Nanobody substitutions at the surface of a 10 kDa chaperonin

The target was a 10 kDa chaperonin from Bacillota, a member of the GroES family of protein-folding helpers.

Target sequence: MLKPLHDYVLLEKEKVEKTTSSGIILTSGKEKSKLAVVKAIGTGVEKPEYKVGDRVLYREYAGTNMKVDDEEFIVIKDEDIIACEG

Starting nanobody: QVQLVESGGGSVQPGGSLRLSCVVSGYTSYIFAMGWFRQVPGKGLEWVSGIRIYGGTTYYADSVKGRFTISQDNAKNTVYLQMNSLKPEDTAMYYCAATTLLSLLEPRMKYWGKGTQVTVSS

In silico complex, binder last:
């Protein structure tokens, strides 16, 4: 798993759920809103206001998108995470 | 490095109950989802139930809804499957599996236990 450096944070995008005989798949949506789950927090983030596992909103068009085996990730600066779902 | 150990299998009569446990050891902080799968000899794996470790959302195959309950105890790094109202068709080897991803699909599972046998017969 990628380990974010400096003040970067690794997020995984949530997808619409669909049940199959092999489990629950997540299908990607075409959304401009940016809810994602915090996977890892770079050691350069001081006093983070969120934790691993939290759902967060991030700034539109920010960060670097990465796709691995149909799973979508974002590496983004702490400052571009703008809200945490409470 | 991550290891999963199932326990709690056994033989019961129809209508009986069993509680399976899956203890996770090693690098556990990156486990985001876990699930239970089962297999009858000569058949493929069937997904049974899953849980997202963060948030605790639970999922069930239609064949077990209302009878099985997945739960977790994060202090013990353990996931449970409470199986009630067991039927002969629930007889299978039960495996727990874990992933670093949000998906609960079988191909997304990275770590697998060795399984525990459940037998439901008259």
């Amino acid at each position: 798993m990628l380990k974010p450096l400096h003040d970067y944070v690794l997020l995984e995008k949530e997808k619409v759920e669909k049940t199959t005989s092999s489990g629950i798949i997540l299908t990607s949506g075409k959304e401009k809103s940016k809810l994602a789950v915090v996977k890892a927090i770079g050691t350069g983030v001081e006093k983070p206001e969120y934790k691993v596992g939290d759902r967060v909103l991030y700034r539109e068009y920010a960060g670097t998108n990465m796709k691995v085996d149909d799973e979508e990730f974002i590496v983004i600066k702490d400052e571009d995470i703008i809200a945490c779902e409470g | 490095q991550v290891q999963l150990v199932e326990s709690g299998g056994g033989s019961v009569q129809p209508g009986g109950s069993l509680r399976l446990s899956c203890v996770v050891s090693g690098y556990t902080s990156y486990i985001f989802a876990m699930g239970w799968f089962r297999q009858v000899p000569g058949k493929g794996l069937e997904w049974v139930s899953g849980i997202r470790i963060y948030g605790g959302t639970t999922y069930y195959a239609d064949s077990v809804k209302g009878r099985f309950t997945i739960s977790q105890d994060n202090a013990k790094n353990t996931v449970y499957l409470q199986m009630n109202s067991l039927k002969p068709e629930d007889t299978a080897m039960y495996y727990c599996a874990a992933t670093t991803l949000l998906s609960l699909l079988e191909p997304r599972m990275k770590y697998w236990g060795k399984g525990t046998q459940v037998t439901v017969s008259s």

All structures and binding outcomes here were computed, not measured. Numbering runs sequentially along each chain, without an antibody scheme.

The site combined a strand-and-loop stretch from Glu17 to Ile25, a largely hydrophobic patch around Val37 and Val52, and an acidic cluster at Asp69, Asp70 and Glu71. The nanobody met the first with framework Trp47, CDR2 and CDR3, the second mainly with Phe32 and Tyr54, and the third with Arg108.

Round 1 tried Tyr59Val in CDR2, which was predicted to be indistinguishable from the starting design. Tyrosine had hydrogen-bonded to the target's Glu17 and rested against it and Ile24, while valine only grazed Thr19 and Ile24. Those contacts seemed dispensable, but the starting design stayed.

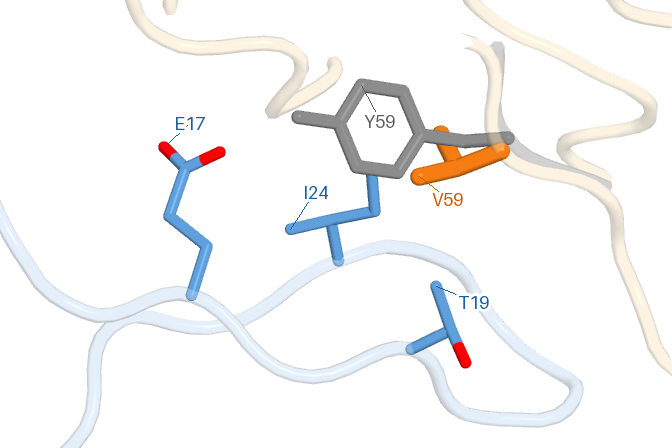
Tyr59Val beside the target's Glu17, Thr19 and Ile24, with the old side chain gray, the new one orange and target residues blue. These views use one predicted model apiece and draw its polar contacts as dashes; the text counts only contacts that most of the models share.

In round 2, the CDR3 variant Leu101Tyr was predicted to bind better. Leucine had contacted only the target's Phe73. Tyrosine kept that, reached Glu12, Asp69 and Glu71, and hydrogen-bonded to Asp69, while the binder's Ser103 gained a bond to Glu17. A ring with a polar tip plausibly suited this mix of aromatic and acidic neighbors. It was carried forward.

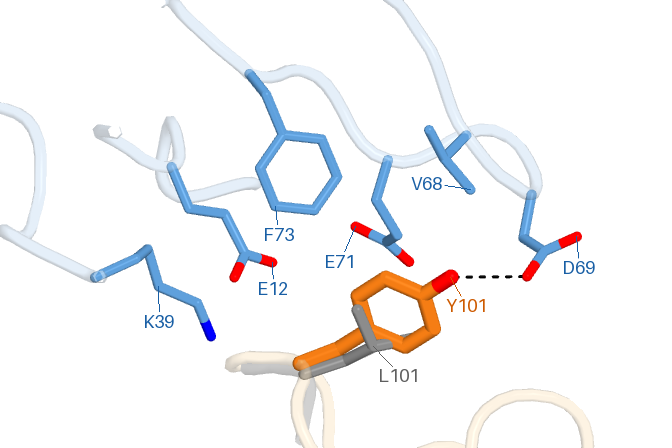
Leu101Tyr among the target's Glu12, Asp69, Glu71 and Phe73.

Round 3, Ser103Ala in CDR3, brought no real change in computed binding. Removing the hydroxyl cost the bond to the target's Glu17, leaving alanine to brush Ile24, Leu26 and Glu71. The binder's Tyr59 bonded to Glu17 instead, perhaps compensating. Serine stayed.

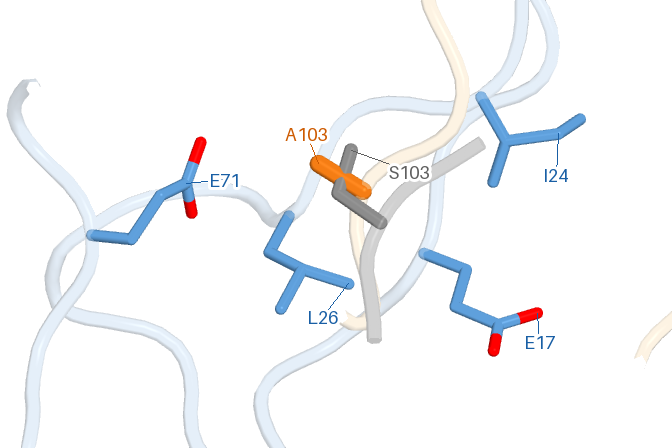
Ser103Ala near the target's Glu17, Ile24, Leu26 and Glu71.

After Tyr30Phe, Phe32Lys and Tyr59Val in round 4, predicted binding fell sharply, and the variant was dropped. It had no reliable docked position, so its new contacts were unknown. In CDR1, Tyr30 had leaned on the target's Met1, and Phe32 on Val37, Lys39 and Val52. Putting lysine beside valines and another lysine looked unfavorable, though it was not tested alone.

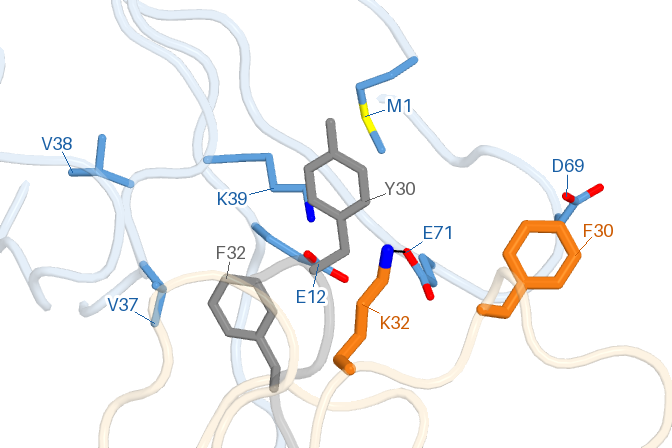
Phe32Lys and Tyr30Phe with the target's Met1, Val37 and Lys39.

Round 5 combined Tyr54Gln, Leu102His and Arg108His, and expected affinity was greatly reduced. Tyr54 had covered the target's Val52 and Gly53, Leu102 had sat against Glu12, Glu14 and Val37, and Arg108 had formed salt bridges with Asp70 and Glu71. The rejected variant gave up hydrophobic surface and a dependable positive charge together, and could not be placed confidently.

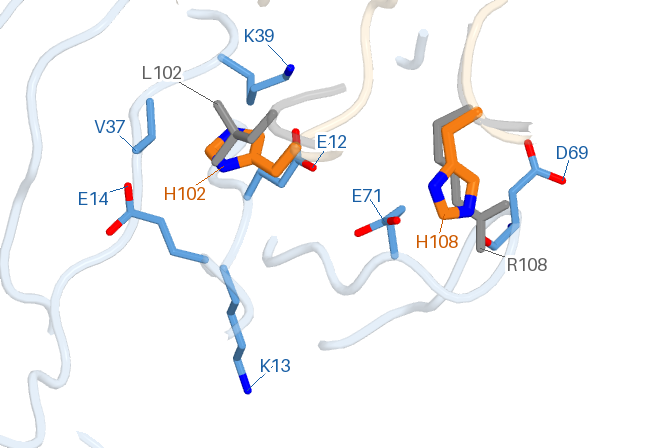
Leu102His and Arg108His, laid onto the earlier design's pose, near the target's Glu12, Val37, Asp69 and Glu71.

In round 6, the modeling suggested that Tyr54Val alone loosened binding drastically compared with the best design so far. No convincing complex emerged, and tyrosine stayed. Valine is hydrophobic but short, so covering the target's Val52 and Gly53 probably took the reach and flat face of a ring.

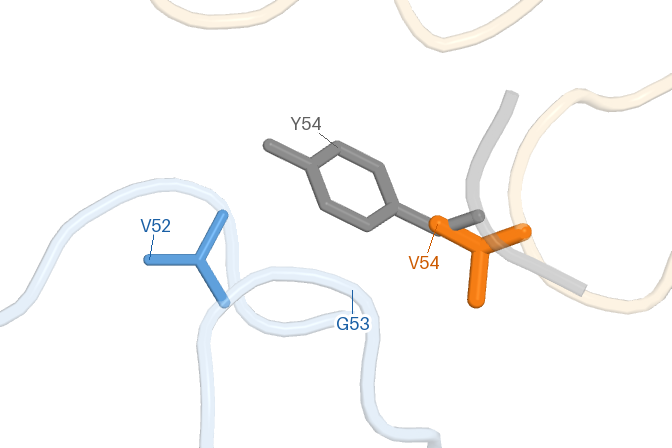
Tyr54Val beside the target's Val52 and Gly53.

Round 7 tried Leu105Gly in CDR3, and predicted binding was tighter. Leucine had pressed against the target's Ile24, whereas glycine made a backbone-to-backbone hydrogen bond with it. Shedding the side chain may have let the two chains pair more closely. The binder's Tyr59 bonded to Glu17 in place of Ser103, and Arg108 lost its bridge to Asp70. Gly105 was kept.

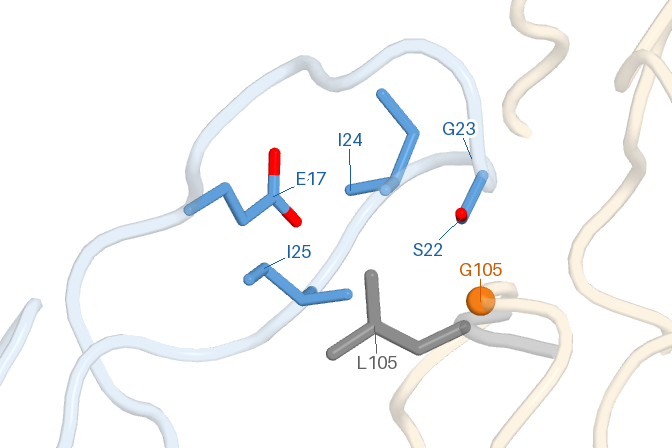
Leu105Gly alongside the target's Ser22, Gly23, Ile24 and Ile25.

The round 8 variant, with Arg52Lys, Leu104Tyr and Gly105Leu, was predicted to bind far worse and was discarded. Arg52 in CDR2 had formed a salt bridge with the target's Glu17, and both CDR3 positions had bonded to the Ile24 backbone. Added bulk may have disrupted that pairing, or lysine may have replaced arginine poorly, but there was no trustworthy pose to inspect.

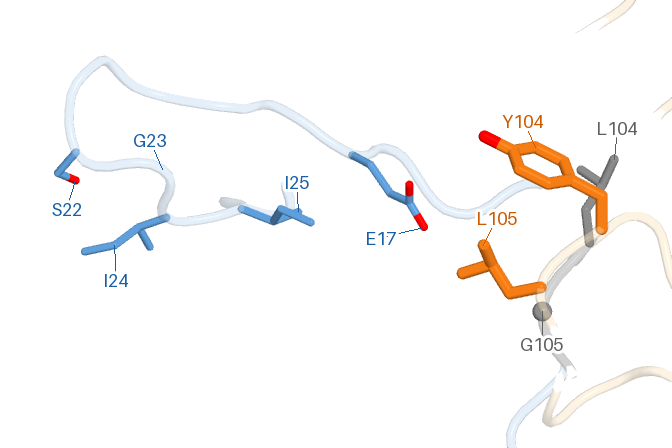
Leu104Tyr and Gly105Leu near the target's Gly23, Ile24 and Ile25.

Round 9 brought Thr100Ser, Ser103Ala and Leu104Met, all in CDR3, and computed binding increased. Ser100 preserved the backbone bond to the target's Lys39, and Met104 kept both the backbone bond and the side-chain contact with Ile24. Ala103 gave up a bond to the Ile24 backbone, while the binder's Trp47 gained contact with Thr19. These small shifts did not clearly explain the gain. All three substitutions went forward.

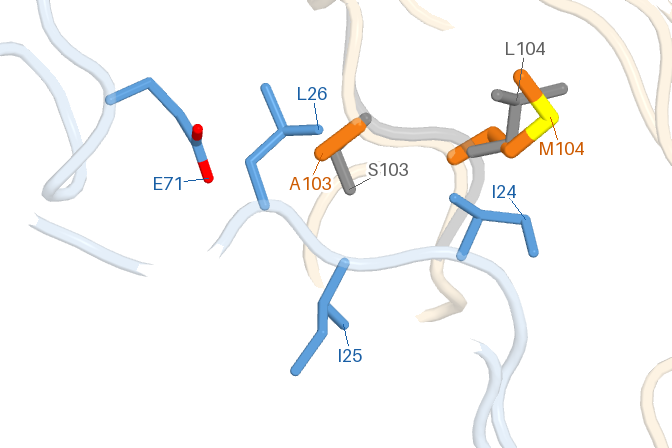
Leu104Met and Ser103Ala near the target's Ile24, Ile25, Leu26 and Glu71.

After Tyr30His, Ala33Gly and Pro107Asp in round 10, predicted binding improved, and all three were retained. Position 30 lost its contact with the target's Met1, and none of the new residues touched the target steadily. The binder's Arg52 no longer sat close to the target's Lys32, which may have eased repulsion between positive charges. No single substitution could be credited.

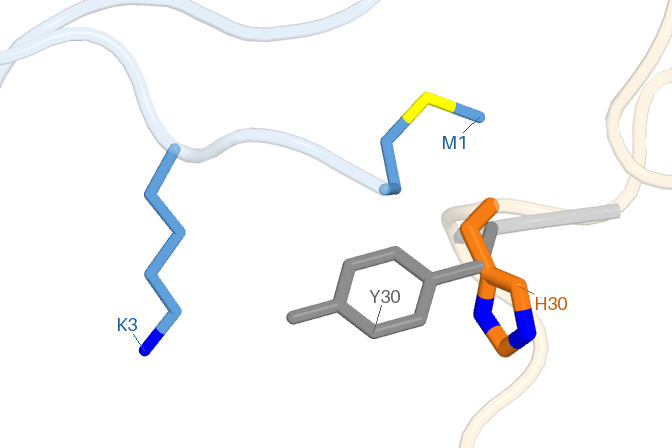
Tyr30His near the target's Met1 and Lys3.

Round 11 combined Tyr59Phe, Ser100Tyr and Tyr101Leu, and expected affinity was reduced. Phe59, lacking a hydroxyl, lost the bond to the target's Glu17. Leu101 still met Glu71 and Phe73 but no longer Asp69. Tyr100 reached Met1 and bonded to Asp69, and the binder's Lys110 gained a salt bridge there, yet these additions apparently did not make up the loss. The best design so far stood.

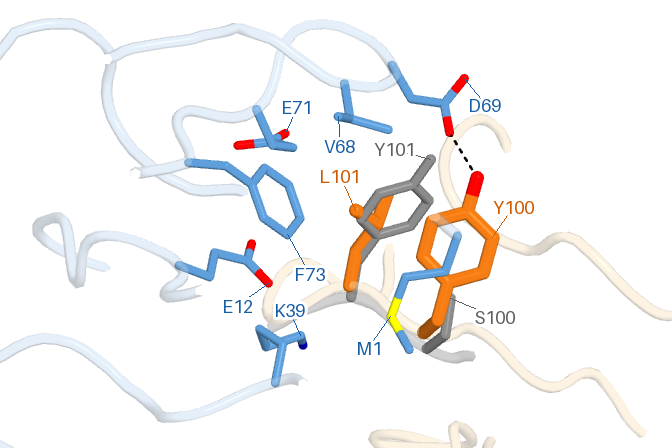
Tyr101Leu and Ser100Tyr with the target's Met1, Lys39, Asp69, Glu71 and Phe73.

In round 12, the modeling suggested that Phe32Leu, Tyr101Gln and Leu102Asp loosened binding severely. The variant found no dependable pose and was set aside. It removed the rings that had met the target's Val37 and Phe73, and put a negative charge where leucine had lain against Glu12 and Glu14. Either lost packing or repulsion could have contributed.

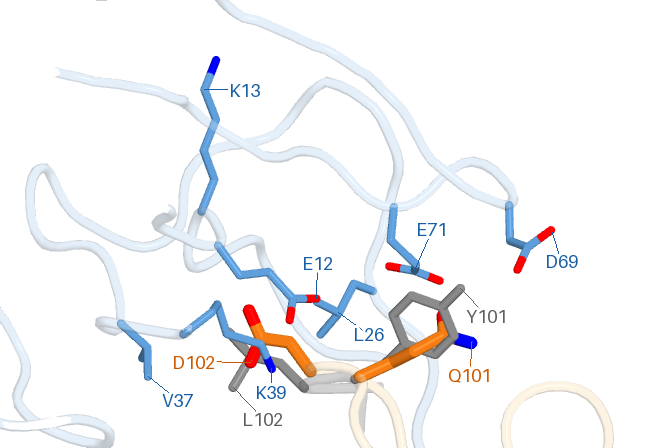
Leu102Asp and Tyr101Gln, laid onto the earlier design's pose, near the target's Glu12, Val37, Asp69 and Glu71.

Round 13 tried Arg52Asn, Tyr101Phe and Arg108Val, which together were predicted to be far looser than the best design so far. The substitutions removed the groups that had paired with the target's Glu17, Asp69 and Glu71, respectively. Leaving those acids without partners was a plausible cause, though the docking was too uncertain to confirm it. None was kept.

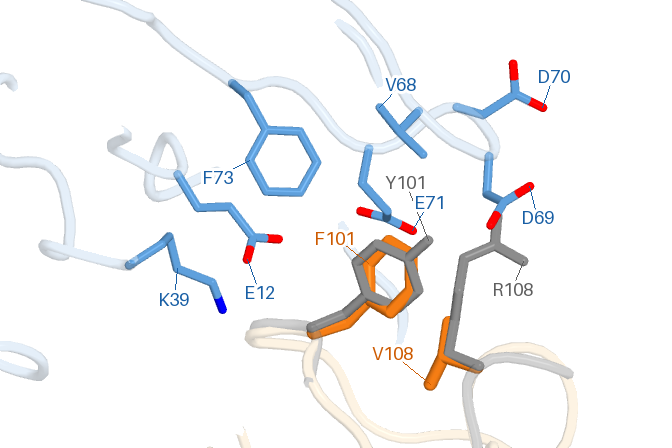
Tyr101Phe and Arg108Val, laid onto the earlier design's pose, beside the target's Asp69, Asp70, Glu71 and Phe73.

The round 14 variant, with Phe32Gln, Leu102Met and Gly105Val, was predicted to bind much worse and was not adopted. Glutamine put a polar group where a ring had met the target's valines, methionine reshaped the contact with Val37, and branched valine may have hindered backbone pairing with Ile24. No settled pose showed which mattered.

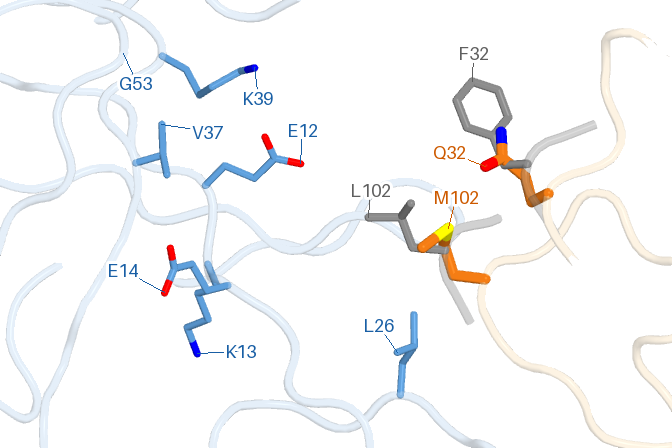
Leu102Met and Phe32Gln near the target's Glu12, Glu14, Val37 and Lys39.

Round 15, Phe32Tyr alone, produced a large decrease in computed binding, with no credible complex. Just one hydroxyl had been added to the ring lying against the target's Val37, Lys39 and Val52. This suggested a snug, mostly nonpolar fit with little tolerance for extra length or polarity. Phenylalanine stayed.

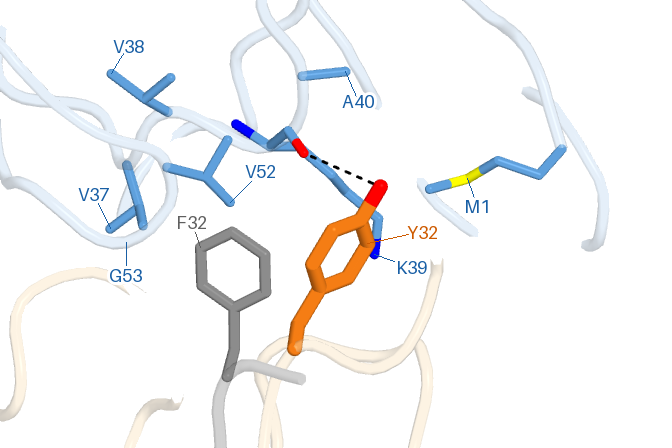
Phe32Tyr among the target's Val37, Lys39 and Val52.

After Ser29Asn, Phe32Ile and Leu102Phe in round 16, predicted binding was again greatly reduced, and the variant was dropped without a reliable pose. Ser29 in CDR1 had only skimmed the target's Val52. The other two substitutions kept hydrophobic side chains around Val37 but changed their shapes, hinting that greasiness alone was not enough.

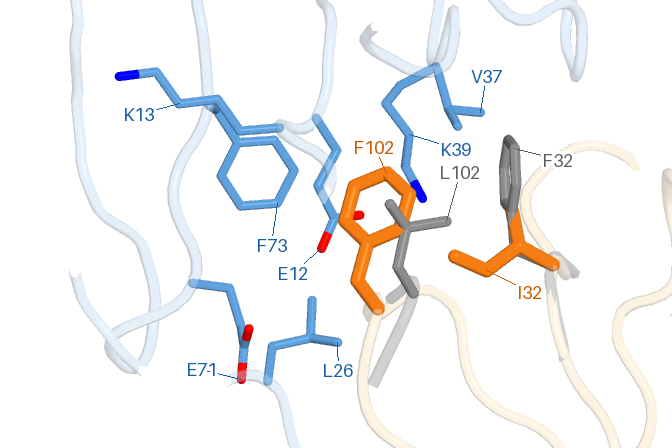
Leu102Phe and Phe32Ile, laid onto the earlier design's pose, near the target's Glu12, Val37 and Lys39.

The overall best design came from round 10 and carried Tyr30His, Ala33Gly, Thr100Ser, Leu101Tyr, Ser103Ala, Leu104Met, Leu105Gly and Pro107Asp. It was predicted to bind far better than the start, with a confidently modeled interface.

Final nanobody: QVQLVESGGGSVQPGGSLRLSCVVSGYTSHIFGMGWFRQVPGKGLEWVSGIRIYGGTTYYADSVKGRFTISQDNAKNTVYLQMNSLKPEDTAMYYCAATSYLAMGEDRMKYWGKGTQVTVSS

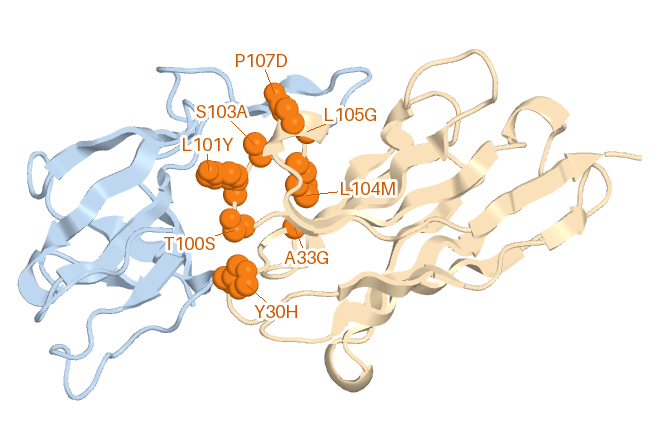
The final complex, with the target pale blue, the binder pale orange and side chains that differ from the start as orange spheres.

The predictions favored phenylalanine at binder position 32 and tyrosine at 54 for the patch around the target's Val37 and Val52, and tyrosine at 101 to span Phe73 and Asp69. They also favored glycine at 105, which joined Met104, Glu106 and Trp47 in backbone bonding to the target's Ser21, Ser22 and Ile24. Leu102 against Val37, and Arg52 and Arg108 opposite Glu17 and Glu71, looked worth preserving, although they were only replaced in combinations. Positions 30, 59 and 103 were more forgiving. The changes to avoid were shrinking Tyr54, altering Phe32 even by a hydroxyl, restoring bulk at 105 and, less certainly, stripping away the partners of the target's acidic residues.